# Side-chain replacements in an antibody Fv against a DUF6883 protein

The starting design is an antibody Fv that sits across the N-terminal end of a DUF6883 domain-containing protein from Desulfobacterales and reaches onto nearby strands and a loop.

Target: MTLGDIVDEIFIDPRKLTHYALNLNSLHGKHKAIVFQKVFNYNQNNHNHLLKQLQNKALKSETFFHSKDKYGSRYTVDIDIEGINKQKGTVRTGWIITKNSNQARLATIYVLKEKK

Starting design: VH: QVQLTESGPGLVAPSQSLSITCTVSGFSLDNYKVHWVRQPPGKGLEWLVVIYVSGKTNYNSALKSRLSISKDNSKSQVFLKMNSLQTDDTAMYYCARSRSMDYWGQGTTLTVSS VL: DIELTQSPATLSVTPGDSVSLSCRASQSSNNYLHWYQQKSHESPRLLIKYADTLDSGIPSRFSGSGSGTDFTLSINSVETEDFGMYFCQQSGYGQYTFGGGTKLEIK

This is the structural model for those sequences.
Amino acid sequence: MTLGDIVDEIFIDPRKLTHYALNLNSLHGKHKAIVFQKVFNYNQNNHNHLLKQLQNKALKSETFFHSKDKYGSRYTVDIDIEGINKQKGTVRTGWIITKNSNQARLATIYVLKEKK
Amino acid sequence: QVQLTESGPGLVAPSQSLSITCTVSGFSLDNYKVHWVRQPPGKGLEWLVVIYVSGKTNYNSALKSRLSISKDNSKSQVFLKMNSLQTDDTAMYYCARSRSMDYWGQGTTLTVSS
Amino acid sequence: DIELTQSPATLSVTPGDSVSLSCRASQSSNNYLHWYQQKSHESPRLLIKYADTLDSGIPSRFSGSGSGTDFTLSINSVETEDFGMYFCQQSGYGQYTFGGGTKLEIK
Repeated sequence: MTLGDIVDEIFIDPRKLTHYALNLNSLHGKHKAIVFQKVFNYNQNNHNHLLKQLQNKALKSETFFHSKDKYGSRYTVDIDIEGINKQKGTVRTGWIITKNSNQARLATIYVLKEKK
Repeated sequence: QVQLTESGPGLVAPSQSLSITCTVSGFSLDNYKVHWVRQPPGKGLEWLVVIYVSGKTNYNSALKSRLSISKDNSKSQVFLKMNSLQTDDTAMYYCARSRSMDYWGQGTTLTVSS
Repeated sequence: DIELTQSPATLSVTPGDSVSLSCRASQSSNNYLHWYQQKSHESPRLLIKYADTLDSGIPSRFSGSGSGTDFTLSINSVETEDFGMYFCQQSGYGQYTFGGGTKLEIK
């Protein structure tokens, strides 16, 4: 299944990339940022190239149910990403869909070393 | 294995209401949105409504005042109600799943006639 | 709401011809545009999803292209089983709309 089977829209706060997943100075995000730089050459300065791919690909990418509670549901989306130098890999993303919404909001993002 | 099956009354008099059911198998209504689409004889496709996984609904704006959709995930069923039927509501009624409408039912014919 | 205009309304061809079917949107969309085939007395069948992605089990002679407002379905070397109706559909803004269809018929 794909994320587009579930929702029509996505929302990605760019600060999930610039202030966390691509920020080498982030206390909780620095290990993700190191991997993004090593695998894809992504960093805070070129984050828009990653953001554009996420926005274009997320709704049509392979999606797995994670969990559901009274406030909504969570899904994992594995997205095929191309790096700055055309490196290929998979990025695992986590999305939250609240009750009575047709929008998924990005919650988590990291490089997947091996696709499931 | 993925299957959608529509069931409905077949023939209905003008001014009455339509109630039709889409029964699904091979997938969960917890993971897929479902649409209703109709096709008058010899004419094109007209989207009616979607019900999202979350329970949110969106209706064709021209028909919204006459349409109601609901679902029961435990029964794998989606329900369409349409009020104030007229002869031009005569059509094949389909249900289809997902954003790309990758699977469709075979449809159920509604004839609105005195 | 986004209106979809398909052209031509009818396309008469001989098997073996290559053809292109047009779908034009009234405003730019997010390329959430899909193509369907419908033969007499059958349900629609998804061919192309998201403008350019071939659905599983669809022959490679079918392809989709375009972005923004202009989209094309191409059939390379039409076969006899390809005759029928073709519809485009979009879902970019929470309203789903179909084009009026193109009839592909034998010349």

All structures and binding effects here are computed rather than measured, and could be mistaken. H: and L: mark the binder's heavy and light chains, numbered sequentially rather than by an antibody scheme. Residues without a prefix belong to the target.

In CDR-H1, H:Asp30 pairs with Lys68, while H:Tyr32 and H:Lys33 lie against the short helix containing Gly4, Asp5 and Ile6. Just past that helix, Asp8 is surrounded by H:Lys33, H:Tyr52, H:Arg99 and L:Tyr96. CDR-H2 follows the loop from Lys99 to Asn102, and L:Tyr32 and L:Tyr50 rest on Leu59 and Lys60.

Each design is built on and compared with the reference, meaning the best so far, which is initially the starting design.

## H:N31Q + H:V53W + H:R99F

After H:N31Q + H:V53W + H:R99F, the predicted affinity is much lower. The variant cannot be placed reliably, so only the old contacts offer clues. H:Asn31 touches Met1, H:Val53 sits on Ile6, and H:Arg99 in CDR-H3 lies along Gly4 and hydrogen-bonds to the Asp8 backbone. Phenylalanine has no side-chain donor or positive charge to offer this acidic region, and tryptophan may crowd Ile6. Either could be responsible.

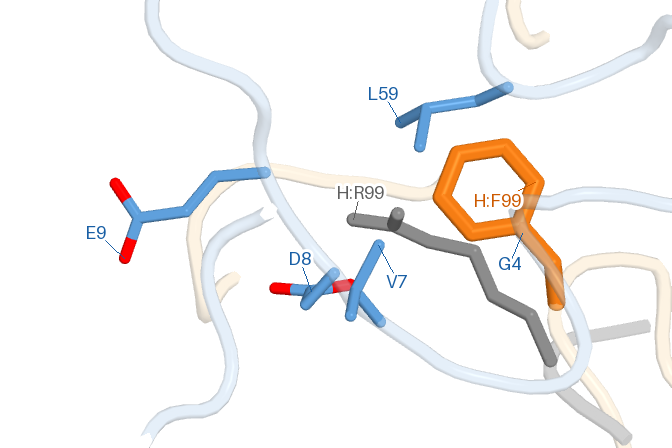
H:R99F near Gly4, Val7 and Asp8, with the old side chain gray, the new one orange and target residues blue. Throughout, dashed lines are the polar contacts of just the one model drawn; the text counts only contacts that most of the models share.

## H:D30T + H:Y32L

H:D30T + H:Y32L is expected to lower affinity sharply, and no convincing complex emerges. Threonine cannot reproduce the salt bridge from H:Asp30 to Lys68, while leucine changes the shape that H:Tyr32 presents to Met1 and Asp5. The lost charge pair is a plausible cause, though it is not tested alone.

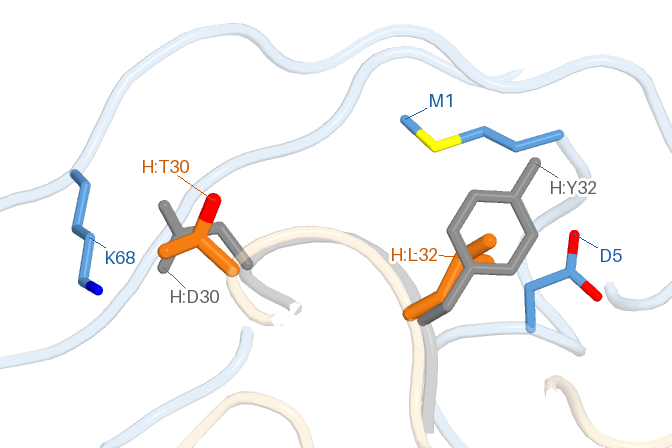
H:Y32L and H:D30T laid onto the reference pose, with Met1, Asp5 and Lys68.

## H:N31V + H:R99H

When you put H:N31V + H:R99H into the binder, predicted affinity falls steeply and the binding mode becomes uncertain. Valine puts a branched side chain beside Met1. Histidine is shorter than arginine and mostly neutral, so it probably cannot do the same job along Gly4 and Asp8. Both designs lacking H:Arg99 fare badly, but both also alter H:Asn31.

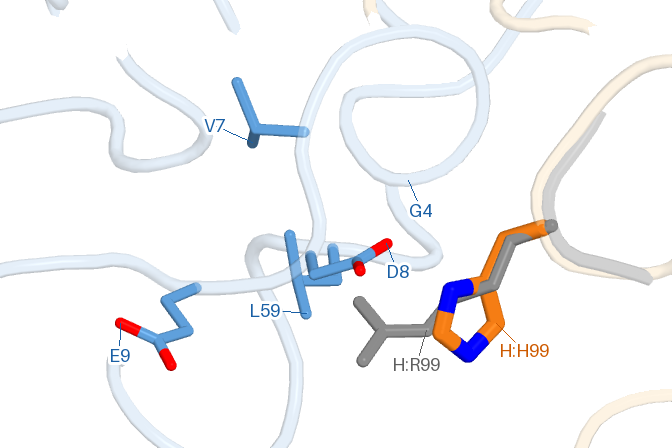
H:R99H beside Gly4, Val7, Asp8 and Glu9.

## H:Y52E + H:G55S

Per the model, H:Y52E + H:G55S probably lowers affinity a great deal, leaving no dependable pose. In CDR-H2, H:Tyr52 hydrogen-bonds to Asp8 and packs against it and Asn102, whereas H:Gly55 only grazes Asn100. Glutamate removes the ring and brings a negative charge toward Asp8, making it the likelier culprit.

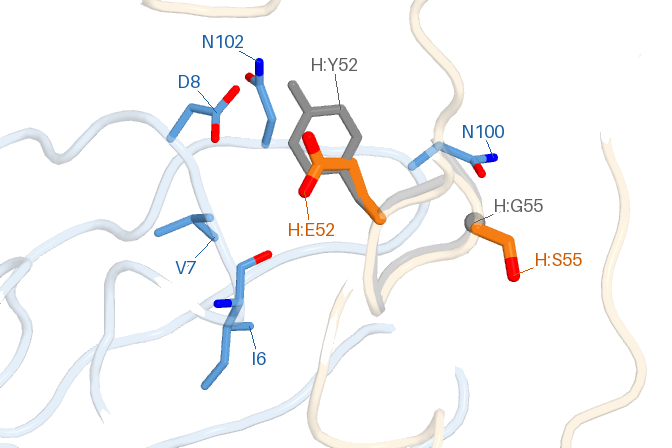
H:Y52E and H:G55S overlaid on the reference pose, near Asp8, Asn100 and Asn102.

## H:S54G + L:Y50H + L:Y96F

The H:S54G + L:Y50H + L:Y96F variant shows greatly reduced predicted binding and no settled placement. H:Ser54 normally nestles against Lys99, Asn100 and Ser101, hydrogen-bonding to that loop's backbone; glycine removes its hydroxyl and adds flexibility. Histidine shrinks the ring resting on Lys60, and phenylalanine lacks the hydroxyl that L:Tyr96 offers Asp8. These losses cannot be separated.

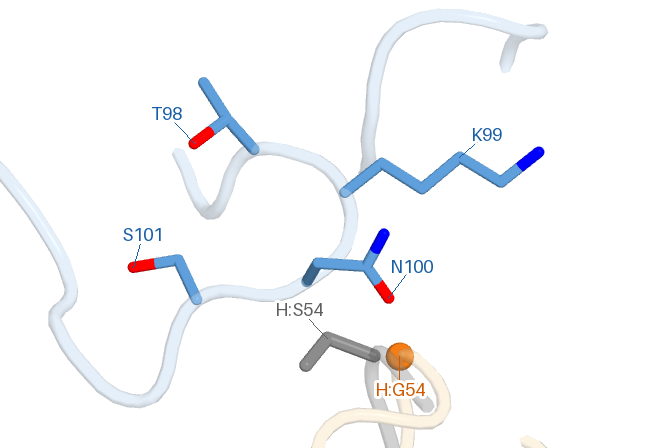
H:S54G laid onto the reference pose, beside Thr98, Lys99, Asn100 and Ser101.

## H:Y52E + H:G55P

After H:Y52E + H:G55P, the computed affinity is far lower, again without a trustworthy pose. Proline may strain the CDR-H2 turn beside Asn100. Still, the same result with either serine or proline there points toward the shared glutamate, which trades a hydrogen bond to Asp8 for likely repulsion.

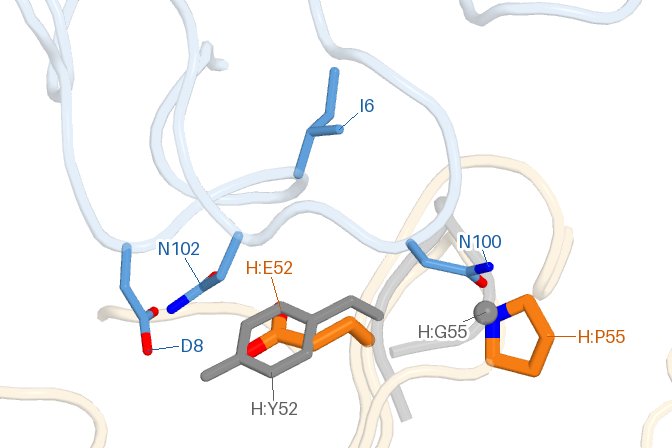
H:Y52E and H:G55P with Ile6, Asp8, Asn100 and Asn102.

## H:Y32A + H:K33I

H:Y32A + H:K33I is expected to raise affinity, and this design becomes the reference. H:Ala32 gives up the tyrosine's packing on Met1 and Asp5 and only brushes the helix. H:Ile33 keeps contact with Ile6 but loses the lysine's salt bridge to Asp8 and the hydrogen bonds to the Gly4, Asp5 and Val7 backbone. H:Asp102 also ends up near the like-charged Asp5.

The contacts alone do not explain the gain. Perhaps isoleucine suits the nonpolar Ile6 better than a lysine that must shed water, or removing the ring lets the helix settle more comfortably.

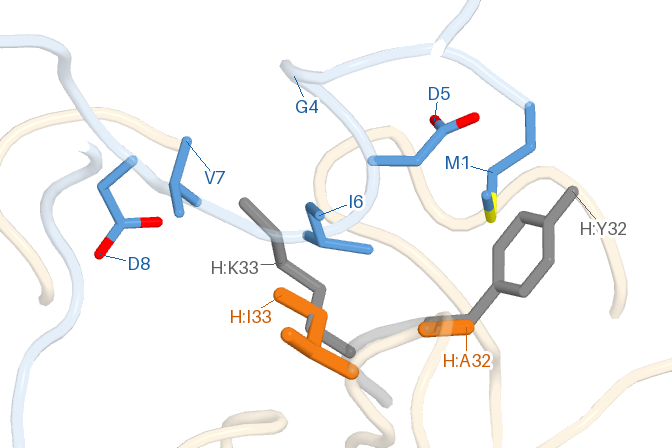
H:K33I and H:Y32A alongside Met1 and the stretch from Gly4 to Asp8.

## H:A32S + L:Y96L

When you put H:A32S + L:Y96L into the binder, predicted affinity drops heavily and no clear pose survives. Serine adds a hydroxyl where alanine has little contact with Asp5 and Ile6. Leucine, in CDR-L3, removes a hydrogen bond to Asp8. As with the earlier phenylalanine, a nonpolar side chain here may leave that carboxylate short of partners.

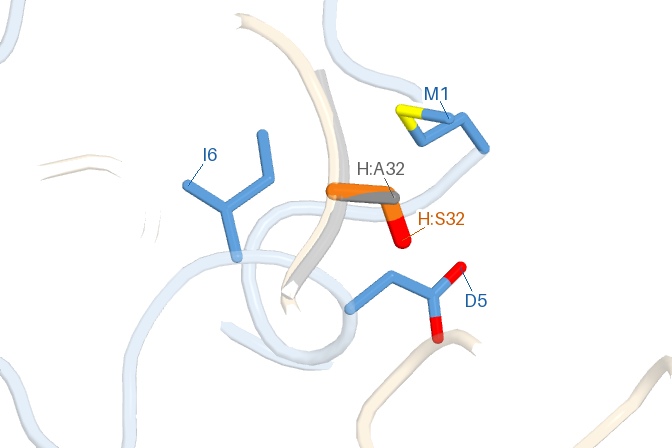
H:A32S near Met1, Asp5 and Ile6.

## H:V53A + H:G55R + H:N58R

Per the model, H:V53A + H:G55R + H:N58R probably lowers affinity, though less severely than the earlier setbacks. H:Val53 packs on Ile6 and Ile97 in the reference, but alanine hardly reaches Ile6. H:Arg55 merely skims Asn100, as glycine does.

There are gains too: H:Arg58 turns a faint contact with Asn102 into a salt bridge with Asp8, H:Asn31 hydrogen-bonds to Tyr75, and H:Ile33 engages Asp5. The lost hydrophobic packing may outweigh these, or arginine may sit poorly near the Lys99 loop.

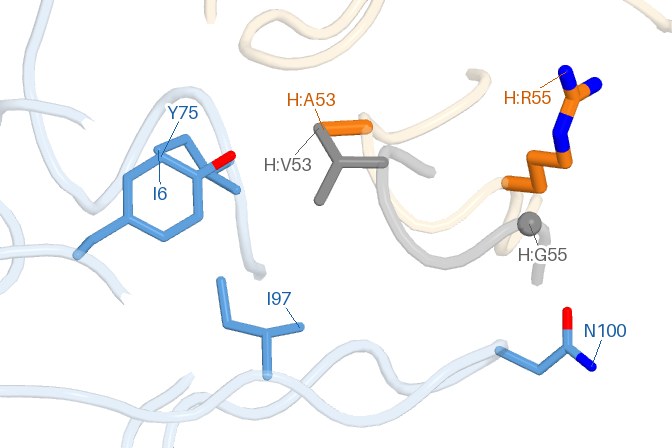
H:V53A and H:G55R with Ile6, Tyr75, Ile97 and Asn100.

## H:Y52S + H:K56N + L:G94L

The H:Y52S + H:K56N + L:G94L variant shows much weaker predicted binding, and its position is unresolved. Serine is probably too short to replace H:Tyr52 against Asp8 and Asn102. Asparagine shortens the side chain lying along Asn100, Ser101 and Asn102, and leucine adds bulk where L:Gly94 just reaches Asp8. Since serine is uncharged, the recurring trouble may involve losing the tyrosine itself, beyond any repulsion from glutamate.

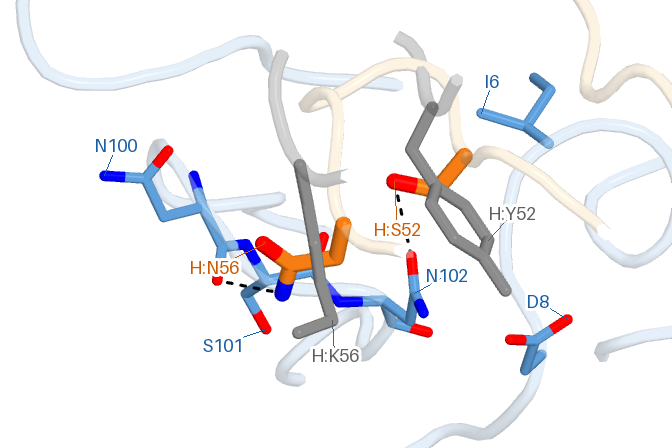
H:K56N and H:Y52S near Asp8, Asn100, Ser101 and Asn102.

## H:N31M + H:G55D + H:K56G

After H:N31M + H:G55D + H:K56G, the predicted affinity is higher, and all three replacements enter the reference. Where H:Asn31 makes only glancing contacts, H:Met31 packs against Met1, Thr63, Phe64, Phe65 and Tyr75. A long, flexible, nonpolar side chain suits this largely hydrophobic patch.

H:Asp55 forms a salt bridge with Lys99, while H:Gly56 surrenders the lysine's packing along the loop. L:Tyr50 gains a hydrogen bond to Asp5, and the close approach of H:Asp102 to Asp5 disappears. Methionine is an appealing explanation, but its share is not isolated, and the new salt bridge comes and goes in later models.

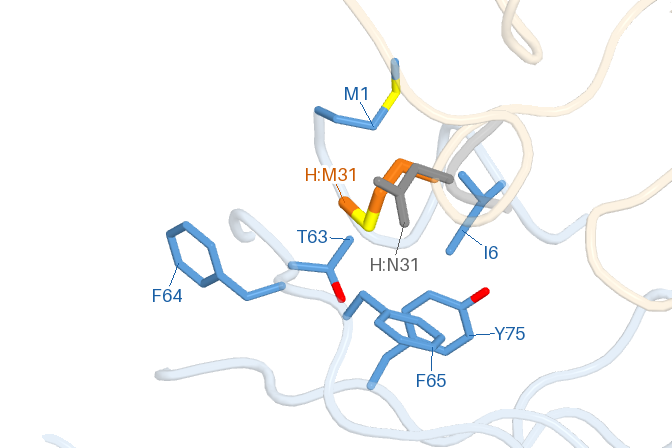
H:N31M among Met1, Ile6, Thr63, Phe64, Phe65 and Tyr75.

## L:S29V + L:Y93T + L:Y96R

L:S29V + L:Y93T + L:Y96R is expected to raise affinity, so the reference takes on these replacements. L:Arg96 converts the tyrosine's hydrogen bond with Asp8 into a salt bridge, and L:Tyr50 picks up a hydrogen bond to the Gly4 backbone. Neither L:Val29 nor L:Thr93 makes lasting contact with the target, and nor do the residues they replace.

Arginine is therefore the likeliest contributor, although indirect effects remain possible. It fits the pattern at this position: tyrosine and arginine can donate hydrogen bonds to Asp8, while phenylalanine and leucine cannot.

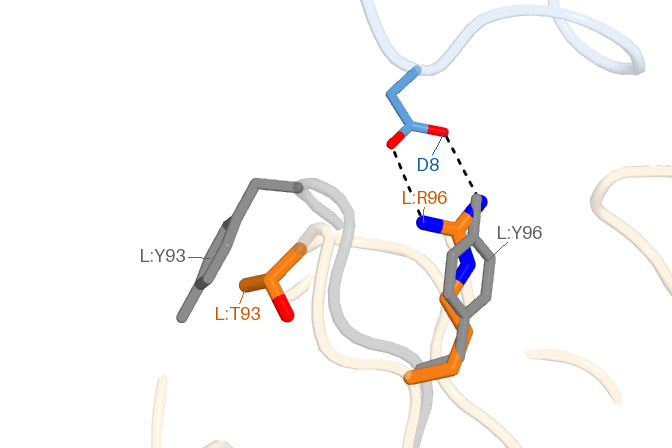
L:Y96R and L:Y93T shown with Asp8.

## H:A32Y + H:V53P

When you put H:A32Y + H:V53P into the binder, modelled affinity falls a long way. The restored H:Tyr32 packs on Met1 and Asp5 again, and H:Pro53 contacts Ile6 instead of the valine's current partners, Tyr75 and Ile97. Meanwhile H:Met31 loses Thr63 and Phe64, and H:Asp30 loses Phe65.

A backbone hydrogen bond from H:Ile33 to Asp5 and the return of the H:Asp55 salt bridge do not make up for this. The bulky ring or the rigid proline may be pulling CDR-H1 away from the strands.

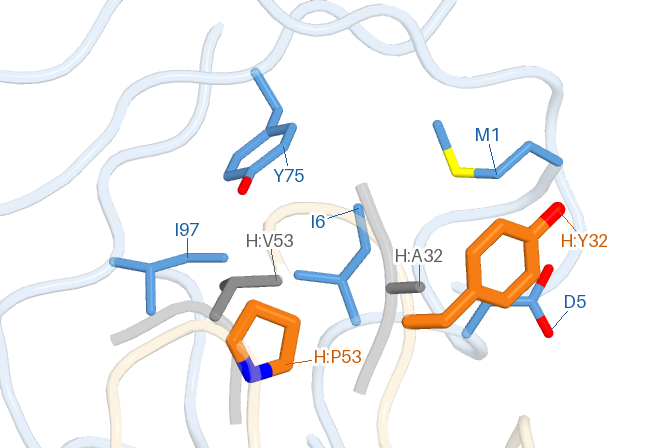
H:V53P and H:A32Y with Met1, Asp5, Ile6, Tyr75 and Ile97.

## H:I33N + H:S98N

Per the model, H:I33N + H:S98N probably leaves affinity about the same, so the reference is kept. H:Asn33 still packs on Ile6 and adds hydrogen bonds to the Asp5 and Ile6 backbone. H:Asn98 contacts Asp5, where serine contacts Met1. Elsewhere, H:Val53 shifts from Tyr75 toward Ile6, H:Asp55 pairs with Lys99, and L:Tyr50 loses its bond to Gly4.

Gains and losses seem to cancel. The result also suggests that the side chain facing Ile6 need not be hydrophobic.

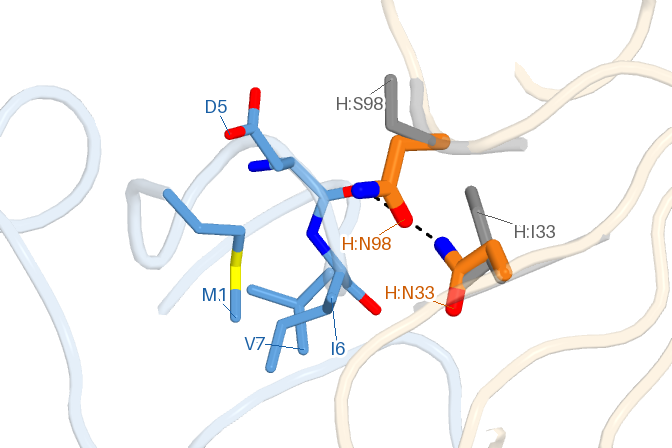
H:I33N and H:S98N beside Met1, Asp5, Ile6 and Val7.

## H:S54D + H:D55T + L:Y32G

The H:S54D + H:D55T + L:Y32G variant shows strongly reduced predicted binding and a shifted pose. H:Asp54 loses the serine's packing and hydrogen bonds along Lys99 to Ser101, and only grazes Lys68, Ser73 and Asn100. H:Thr55 stays peripheral, and L:Gly32 drops a faint contact with Leu59.

H:Ile33, H:Val53 and H:Arg99 gain contacts with the helix, but H:Asp30 lets go of Phe65, Lys68 and Tyr75. Aspartate may fit the serine's snug site poorly and dislodge the binder more widely.

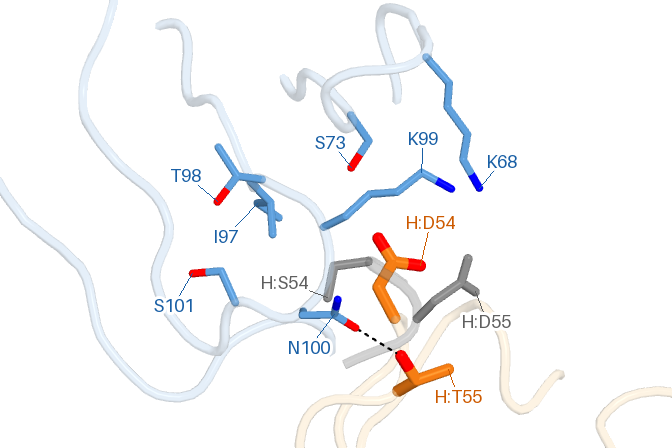
H:S54D and H:D55T with Lys68, Ser73 and the stretch from Ile97 to Ser101.

## The resulting design and what the target wants

The best design overall carries H:N31M + H:Y32A + H:K33I + H:G55D + H:K56G + L:S29V + L:Y93T + L:Y96R. It is predicted to bind far better than the starting design, with a confidently modelled interface.

Final design: VH: QVQLTESGPGLVAPSQSLSITCTVSGFSLDMAIVHWVRQPPGKGLEWLVVIYVSDGTNYNSALKSRLSISKDNSKSQVFLKMNSLQTDDTAMYYCARSRSMDYWGQGTTLTVSS VL: DIELTQSPATLSVTPGDSVSLSCRASQSVNNYLHWYQQKSHESPRLLIKYADTLDSGIPSRFSGSGSGTDFTLSINSVETEDFGMYFCQQSGTGQRTFGGGTKLEIK

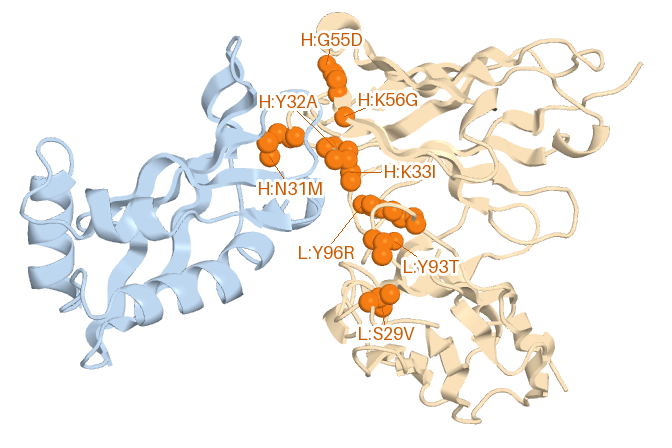
The whole final complex, with the target pale blue, the binder pale orange and side chains that differ from the start as orange spheres.

Because replacements always come in groups, the preferences at individual positions are inferences. Around Asp8, the predictions favor hydrogen-bond donors and positive charge: H:Tyr52, H:Arg99 and L:Arg96. L:Tyr50 adds hydrogen bonds to the neighboring helix.

On the strands, they favor a flexible hydrophobe such as H:Met31 against Phe64, Phe65 and Tyr75, a compact one such as H:Val53 against Tyr75 and Ile97, and the acidic H:Asp30 opposite Lys68. Beside the helix, they favor the small H:Ala32, with either isoleucine or asparagine at H:33. The Lys99 loop appears to want the small, polar H:Ser54, while H:Asp55 and H:Gly56 are at least tolerated.

The predictions argue against placing an acid or a nonpolar side chain where Asp8 needs a donor, shrinking H:Tyr52 or H:Val53, and disturbing H:Ser54. Extra salt bridges or helix contacts do not appear to compensate for a weakened hold on the strands.